Scientist: The target is the flagellar biosynthesis protein FlgN from Bacillaceae, with this sequence: MGQQLLSVMSEMIQVHEKLIKVSEQKHAALVERDMVSLTEVMKTEKDLLQKLRDKEERRQELTGELSGDKEQTLKGVLDLLSPPVRRMVESRAAELKKQAETLKSLNEQNEELLKDAMAFIHHMIGHLTAPRDQSITYGRPNQKPSTGAPRGYFDTKA

The starting minibinder is: MTLEEAERRYDEAIRAFERSVDRRLSRSGDPALARRLRREARVLAAALRSSFDLFQLYFRFAGR

The predicted pose of the binder on its target:
Amino acid sequence: MGQQLLSVMSEMIQVHEKLIKVSEQKHAALVERDMVSLTEVMKTEKDLLQKLRDKEERRQELTGELSGDKEQTLKGVLDLLSPPVRRMVESRAAELKKQAETLKSLNEQNEELLKDAMAFIHHMIGHLTAPRDQSITYGRPNQKPSTGAPRGYFDTKA
Amino acid sequence: MTLEEAERRYDEAIRAFERSVDRRLSRSGDPALARRLRREARVLAAALRSSFDLFQLYFRFAGR
């Protein structure tokens, strides 16, 4: 029972390591606005998240079997473990917590880049689809690349 | 903030972004460009959903 708990926790640590690497790849894709890479990274991310959910479900089953309570937390079962096993579980729990904090920080950074990318494409669409008269030019252009700019000054036809 | 409130905020942000993009691109005089930009906007919207999925994971499992 304790060995199975340690094994699933080690698997969760490995999934977190992969998620951290994928989150770093996501960061690079967002910086470069590489939509192909971003799409591929998100496919891998989704698979890893499902694996982590499955392993968390297994961990909950194991703590439930140990304690007789399906809602029991990992901390709540520590006193049921021999001292050597308890120390190993505590060590793996500390690593998982550190990895979770790293992933949370990366997700927050990636979300900021994502919001920047969304704002940029939204602005670019507005610029490309607006009638030319709605583009504001400050200072110079001069008004004359051409025509009879009847008014504000155009760069090309709308 | 609850997880349900966070989910609503992400959903609202995603829907608002998608609606605004669709509205602006419906006025485009360049349909090929509009299709490309719509596809890229959809990838970004999917990325925001993915950001919520990670947030949800750590919200639910913190302290467990």
């Amino acid at each position: 029972m304790g060995q199975q708990l340690l094994s699933v926790m080690s698997e969760m640590i490995q999934v977190h390591e992969k998620l951290i690497k994928v989150s770093e790849q996501k960061h690079a894709a967002l910086v470069e606005r590489d939509m192909v890479s971003l799409t591929e990274v998100m496919k891998t991310e989704k698979d890893l998240l499902q694996k982590l959910r499955d392993k968390e479900e297994r961990r909950q089953e194991l703590t439930g079997e140990l304690s007789g309570d399906k809602e029991q937390t990992l901390k709540g079962v520590l006193d049921l473990l021999s001292p050597p096993v308890r120390r190993m579980v505590e060590s793996r729990a500390a690593e998982l917590k550190k990895q979770a904090e790293t992933l949370k920080s990366l997700n927050e950074q990636n979300e900021e880049l994502l919001k920047d990318a969304m704002a940029f494409i939204h602005h670019m669409i507005g610029h490309l689809t607006a009638p030319r008269d709605q583009s504001i030019t400050y200072g110079r252009p001069n008004q004359k690349p051409s025509t009879g700019a009847p008014r504000g000054y155009f760069d090309t036809k709308a | 903030m609850t997880l349900e409130e966070a989910e609503r905020r992400y959903d609202e942000a995603i829907r608002a972004f998608e609606r605004s993009v669709d509205r602006r691109l419906s006025r485009s005089g360049d349909p090929a460009l509009a299709r490309r930009l719509r596809r890229e906007a959809r990838v970004l919207a999917a990325a925001l959903r993915s950001s919520f999925d990670l947030f949800q994971l750590y919200f639910r499992f913190a302290g467990r």

All structures and changes in binding here are predictions, not measurements.

I'm worried L48Y might wreck binding. Should I be?

Colleague: No, it is predicted to improve binding. L48, on the binder's second helix, rests against the target's E111, L114 and M118. Tyrosine trades L114 for K115, while the binder's S51 loses hydrogen bonds to N107 and E111. The broad ring probably suits the long side chains of this partly charged patch. This design becomes the parent.

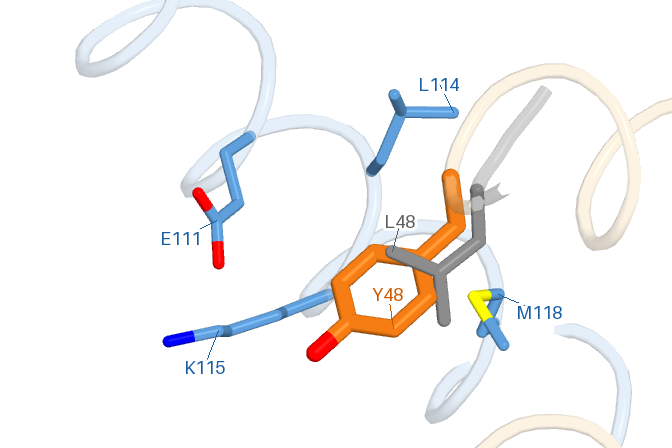
L48Y beside the target's E111, L114, K115 and M118, with the old side chain gray, the new one orange and target residues blue. Each close-up shows one of several predicted models, with close polar atoms joined by dashes; the discussion ignores those that don't recur across predictions.

Scientist: Suppose A47W were present. Would the binder be poorer?

Colleague: Yes, far poorer in the prediction. A47 sits against the target's L38, M42 and L114. Tryptophan keeps those and reaches K26, L30 and N110, but the binder's first helix loses contacts with I121, H122 and G126. I suspect the bulky ring keeps the binder from seating properly.

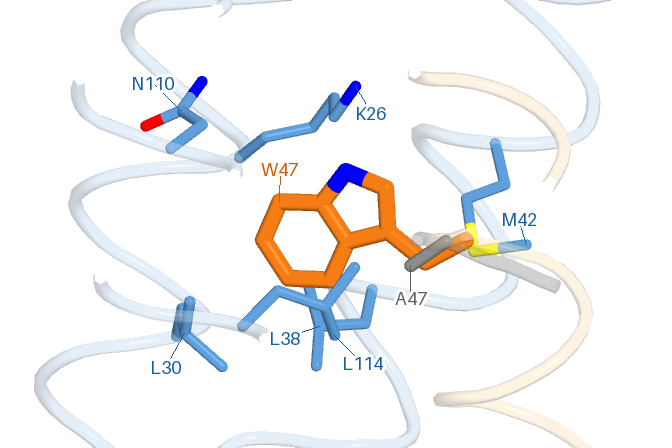
A47W among the target's K26, L30, L38, M42, N110 and L114.

Scientist: Is the A47K variant a stronger binder than the parent?

Colleague: No, it is predicted to be much weaker. Lysine leaves the target's L114, touches M35 and hydrogen-bonds to T39, while the binder's E40 and V43 lose their hold on M35 and L38. Together with the tryptophan, this suggests a snug, greasy site with little room beyond a methyl group.

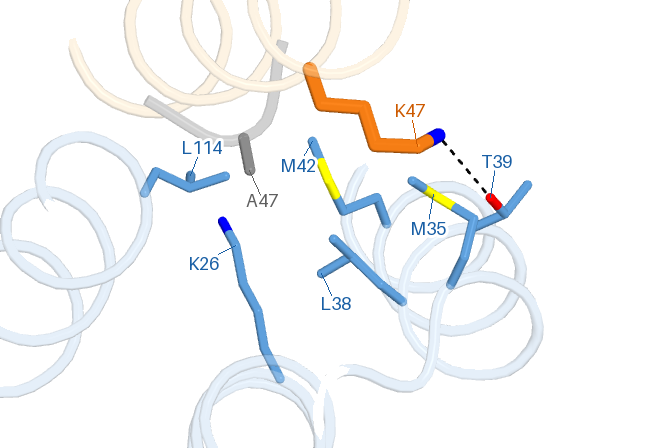
A47K with the target's M35, L38, T39, M42 and L114.

Scientist: Should I worry that L25F+F55K might harm binding?

Colleague: Yes, binding is predicted to worsen. On the binder's first helix, L25 leans on the target's I125, which phenylalanine only grazes. On the second, F55 hardly reaches the target's N107, whereas lysine forms a salt bridge with E111. The binder's F17 and L44 also lose I121. The lost hydrophobic contact may outweigh the salt bridge, but neither swap can be blamed alone.

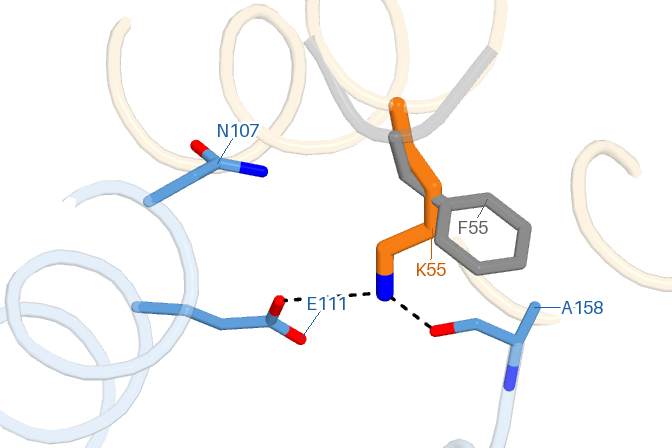
F55K near the target's N107 and E111.

Scientist: Suppose we had S50G. Would binding suffer?

Colleague: No, it should be about as good as before. The binder's S50 hydrogen-bonds to the target's K26 and E45 and touches M42, and glycine gives that up. Those bonds may gain little over bonds to water. The parent stays.

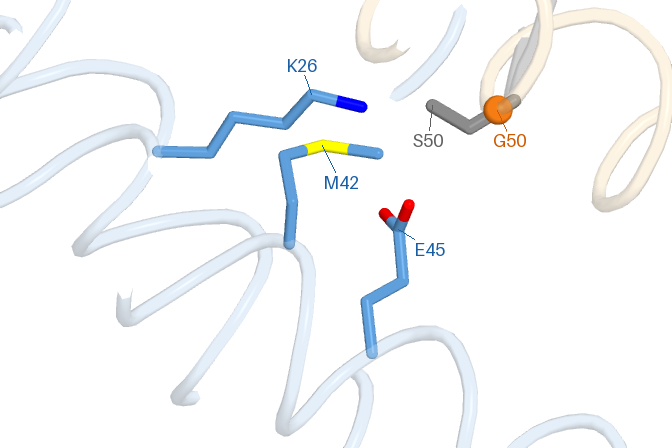
S50G near the target's K26, M42 and E45.

Scientist: Does E40I+V43L bind more strongly than the parent?

Colleague: Yes, the prediction is stronger binding. On the binder's second helix, E40 touches the target's M35, and isoleucine adds I121 and F154. V43 touches L38, and leucine adds M35. Although the binder's L44 loses I121 and its L57 loses L52, removing a charge and filling out this greasy patch plausibly pays off. The swaps share the credit, and both join L48Y in the new parent.

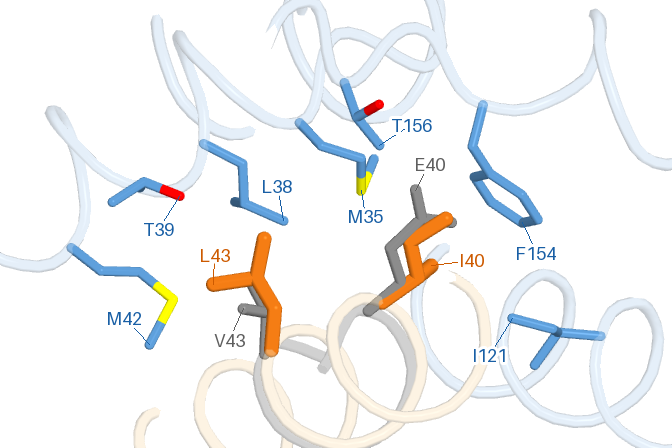
E40I+V43L with the target's M35, L38, I121 and F154.

Scientist: I'm worried about L54T+L57A. Should I be?

Colleague: No, the pair is predicted to leave binding alone. Both leucines, late in the binder's second helix, touch the target's L49. T54 keeps the contact with N107 and picks up L103, while A57 only brushes L49 and L52. Close contact with L49 seems dispensable, but with no gain, the parent stays.

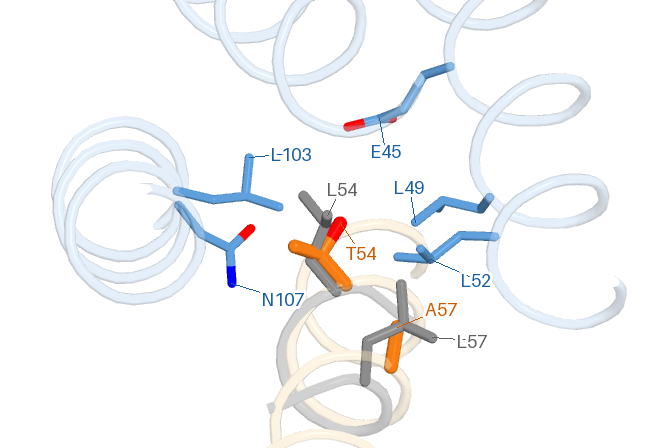
L54T+L57A near the target's L49, L52, L103 and N107.

Scientist: With R24L, would this become a poorer binder?

Colleague: No, about as good, by prediction. The binder's R24 hydrogen-bonds to the side chain and backbone of the target's H122. Leucine cannot, but it still lies against H122, I125 and G126, and the binder's R27 gains a hydrogen bond to T129. Covering this surface may be enough. The swap is not kept.

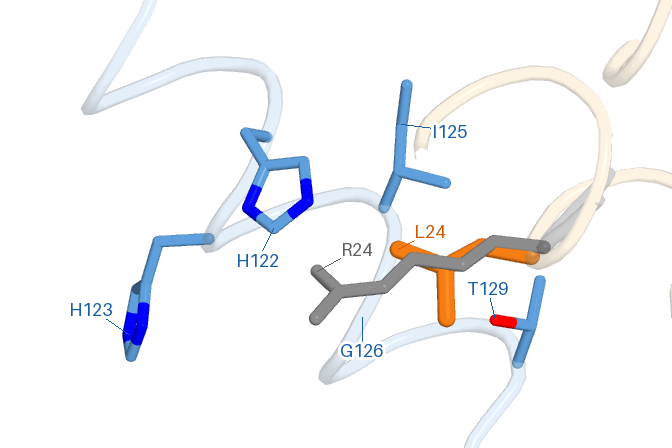
R24L beside the target's H122, I125, G126 and T129.

Scientist: Is L54T alone stronger than the parent?

Colleague: No, it is predicted to be equivalent and is not kept. Threonine again exchanges the target's L49 for L103 and stays against N107. A smaller, partly polar side chain seems adequate on this mixed surface.

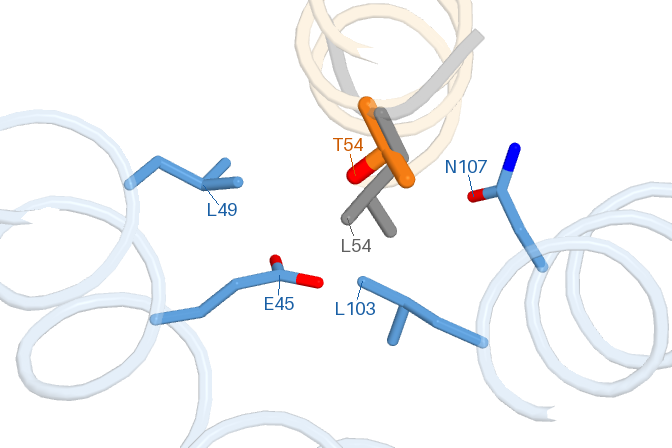
L54T with the target's L49, L103 and N107.

Scientist: Might R24L+Y58S wreck binding?

Colleague: No, the modelled binding hardly changes. L24 still covers the target's H122, I125 and G126, without arginine's hydrogen bonds. The binder's Y58 lies across A100, L103 and K104, whereas serine just skims A100. That ring apparently contributes less than its contacts suggest. The parent stays.

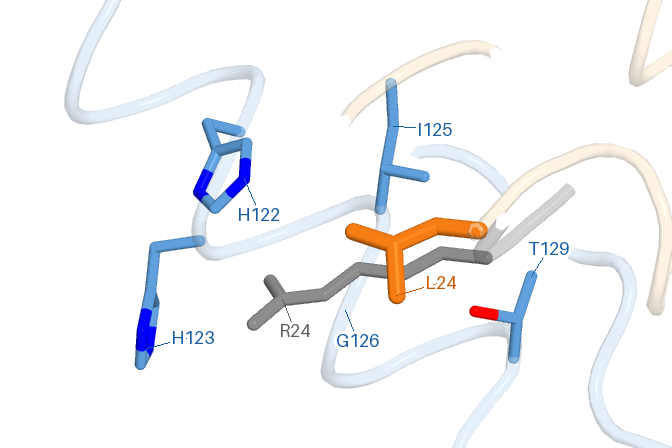
R24L near the target's H122, I125 and G126.

Scientist: Suppose F61A were present. Would it weaken the binder?

Colleague: No, binding should stay about the same. F61, near the binder's C-terminus, touches the target's M12, and alanine has no lasting contact. The binder's L57 gains L52 and its Y58 hydrogen-bonds to N107, which may compensate. This swap isn't kept either.

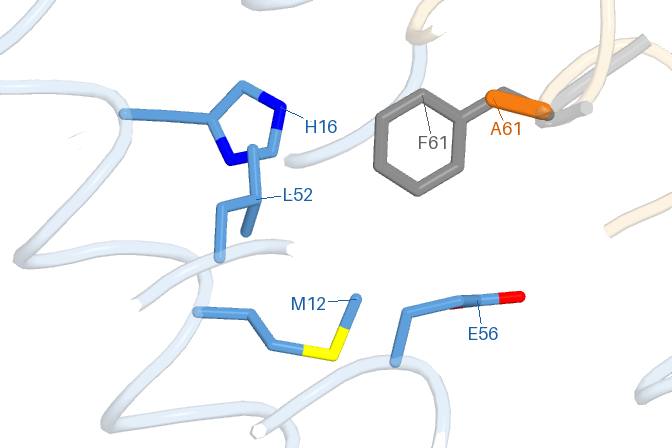
F61A near the target's M12, H16, L52 and E56.

Scientist: Is F17L+L44V a stronger binder than the parent?

Colleague: No, the prediction is far weaker binding. Leucine at binder position 17 keeps phenylalanine's partners, the target's M118, I121 and H122. Valine at 44 keeps A117 and F154 and gains I121, but loses M35 and M118. The binder's V21 also lets go of I125. Shrinking both side chains probably loosens the hydrophobic center, though I can't separate their effects.

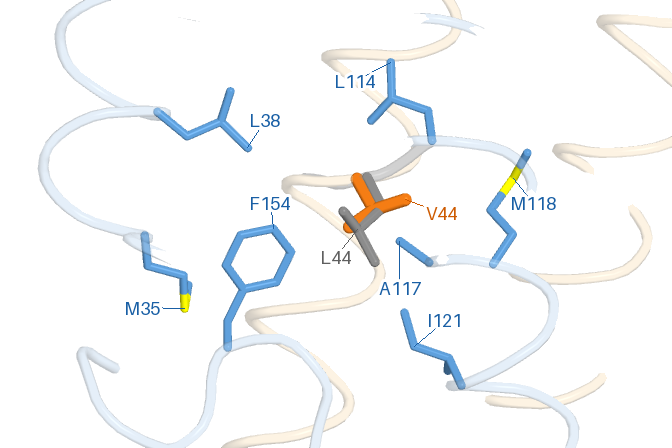
L44V among the target's M35, A117, M118, I121 and F154.

Scientist: I'm uneasy about V21Y+Y48F. Should I be?

Colleague: Yes, binding is predicted to worsen greatly. Y21 touches the target's I125 just as valine does, and F48 keeps E111, K115 and M118. The binder's R24 loses H122, but R24L tolerates losing those hydrogen bonds, so the contacts don't fully explain this. Crowding at 21 or the missing hydroxyl at 48 could be responsible.

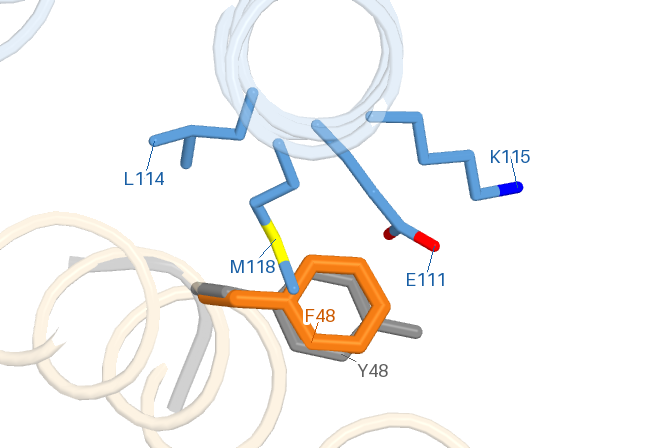
Y48F beside the target's E111, L114, K115 and M118.

Scientist: Suppose Y58S came alone. Would binding be poorer?

Colleague: No, it is expected to be about as good. Serine gives up the target's A100, L103 and K104 and hydrogen-bonds to H16, while the binder's L54 and L57 find L19 and R53. This end of the helix seems able to settle in different ways. The parent stays.

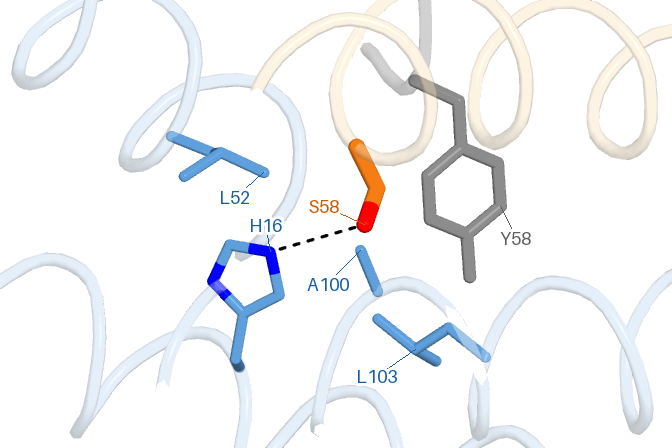
Y58S near the target's H16, A100 and L103, with the old binder laid onto the new pose.

Scientist: Does A45K+R64E bind more strongly than the parent?

Colleague: No, far more weakly in the prediction. The binder's A45 grazes the target's M118, and its terminal R64 sits near the like-charged R59. Neither replacement holds a contact, and the binder's F17 loses H122 while L44 loses M35. The pair may disturb how the helices sit, but the contacts give no clear cause.

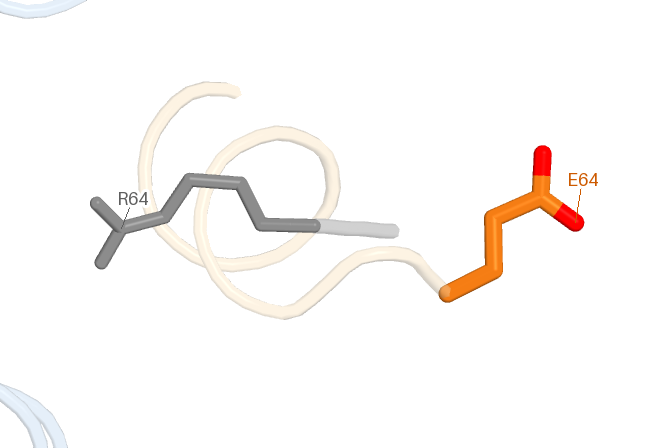
R64E with the old binder laid onto the new pose and no target residue close enough to draw.

Scientist: Should I fear that R64N might spoil binding?

Colleague: No, it is predicted to make little difference. Asparagine removes the positive charge near the target's R59 and only brushes that residue and others such as E56 and L74. Any repulsion at this probably mobile tail seems minor, and the parent stays.

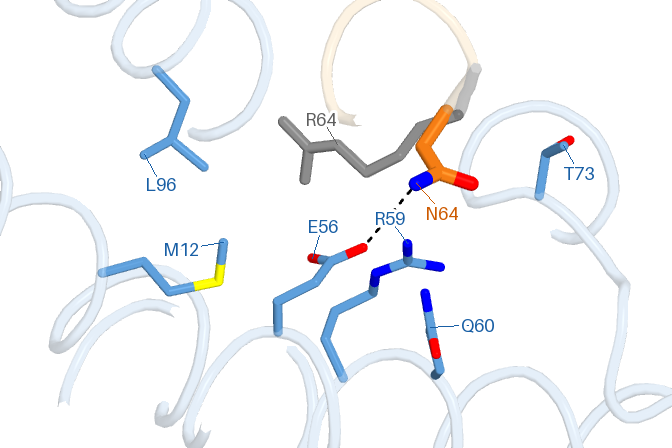
R64N near the target's E56, R59, Q60 and T73.

Scientist: Suppose S28K+L54A were present. Would the binder be poorer?

Colleague: Yes, it is predicted to be poorer. In the binder's loop, S28 scarcely reaches the target's T129, while lysine lies against it and hydrogen-bonds to the backbone of L128. A54 keeps L49 but loses N107, and the binder's S50 and Y58 lose K26 and A100. Since the tolerated threonine keeps N107, alanine may be too small, though K28 could also be at fault.

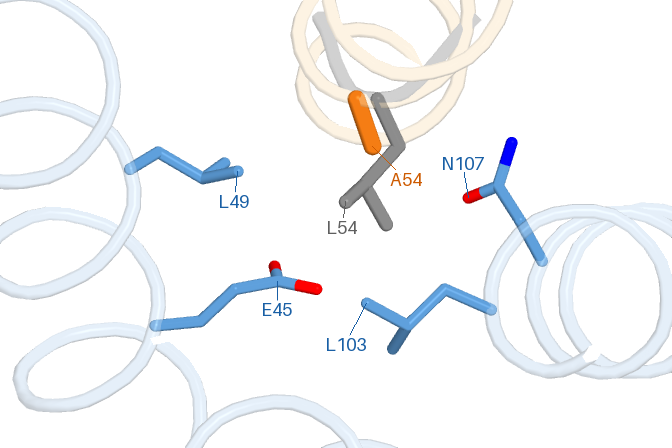
L54A near the target's L49, L103 and N107.

Scientist: Which design is best overall?

Colleague: The one carrying E40I+V43L+L48Y, which has a confidently modelled interface and is predicted to bind better than the start. Its sequence is: MTLEEAERRYDEAIRAFERSVDRRLSRSGDPALARRLRRIARLLAAAYRSSFDLFQLYFRFAGR

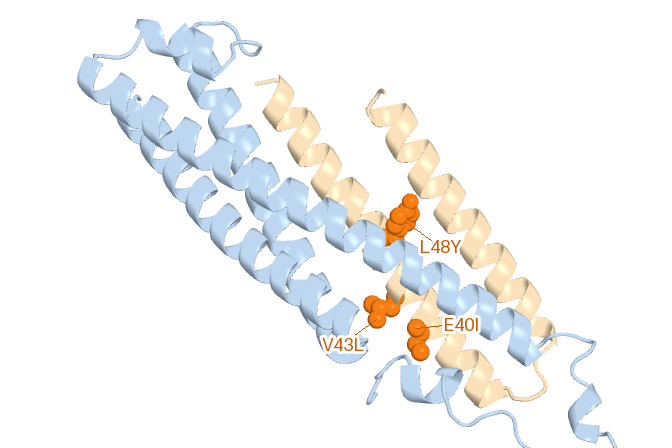
The final complex, with the target pale blue, the binder pale orange and side chains that differ from the start as orange spheres.

Scientist: So what does this target want from a binder?

Colleague: The predictions favor a closely fitted hydrophobic face against the target's M35, L38, M42, L114, M118, I121 and I125. On the binder's second helix, that means aliphatic side chains such as I40, L43 and L44, a small alanine at 47, and tyrosine at 48, where the surface turns charged. On the first helix, F17, V21 and L25 are best retained, though the evidence comes from paired swaps. Position 24 accepts arginine or leucine, 54 accepts leucine or threonine, and 50, 57, 58, 61 and 64 tolerate smaller side chains.

The predictions argue against bulk or charge at 47, against shrinking 17 and 44 together, and against the pairs V21Y+Y48F, A45K+R64E and S28K+L54A. They also warn against counting on a new salt bridge or hydrogen bond to make up for lost hydrophobic fit.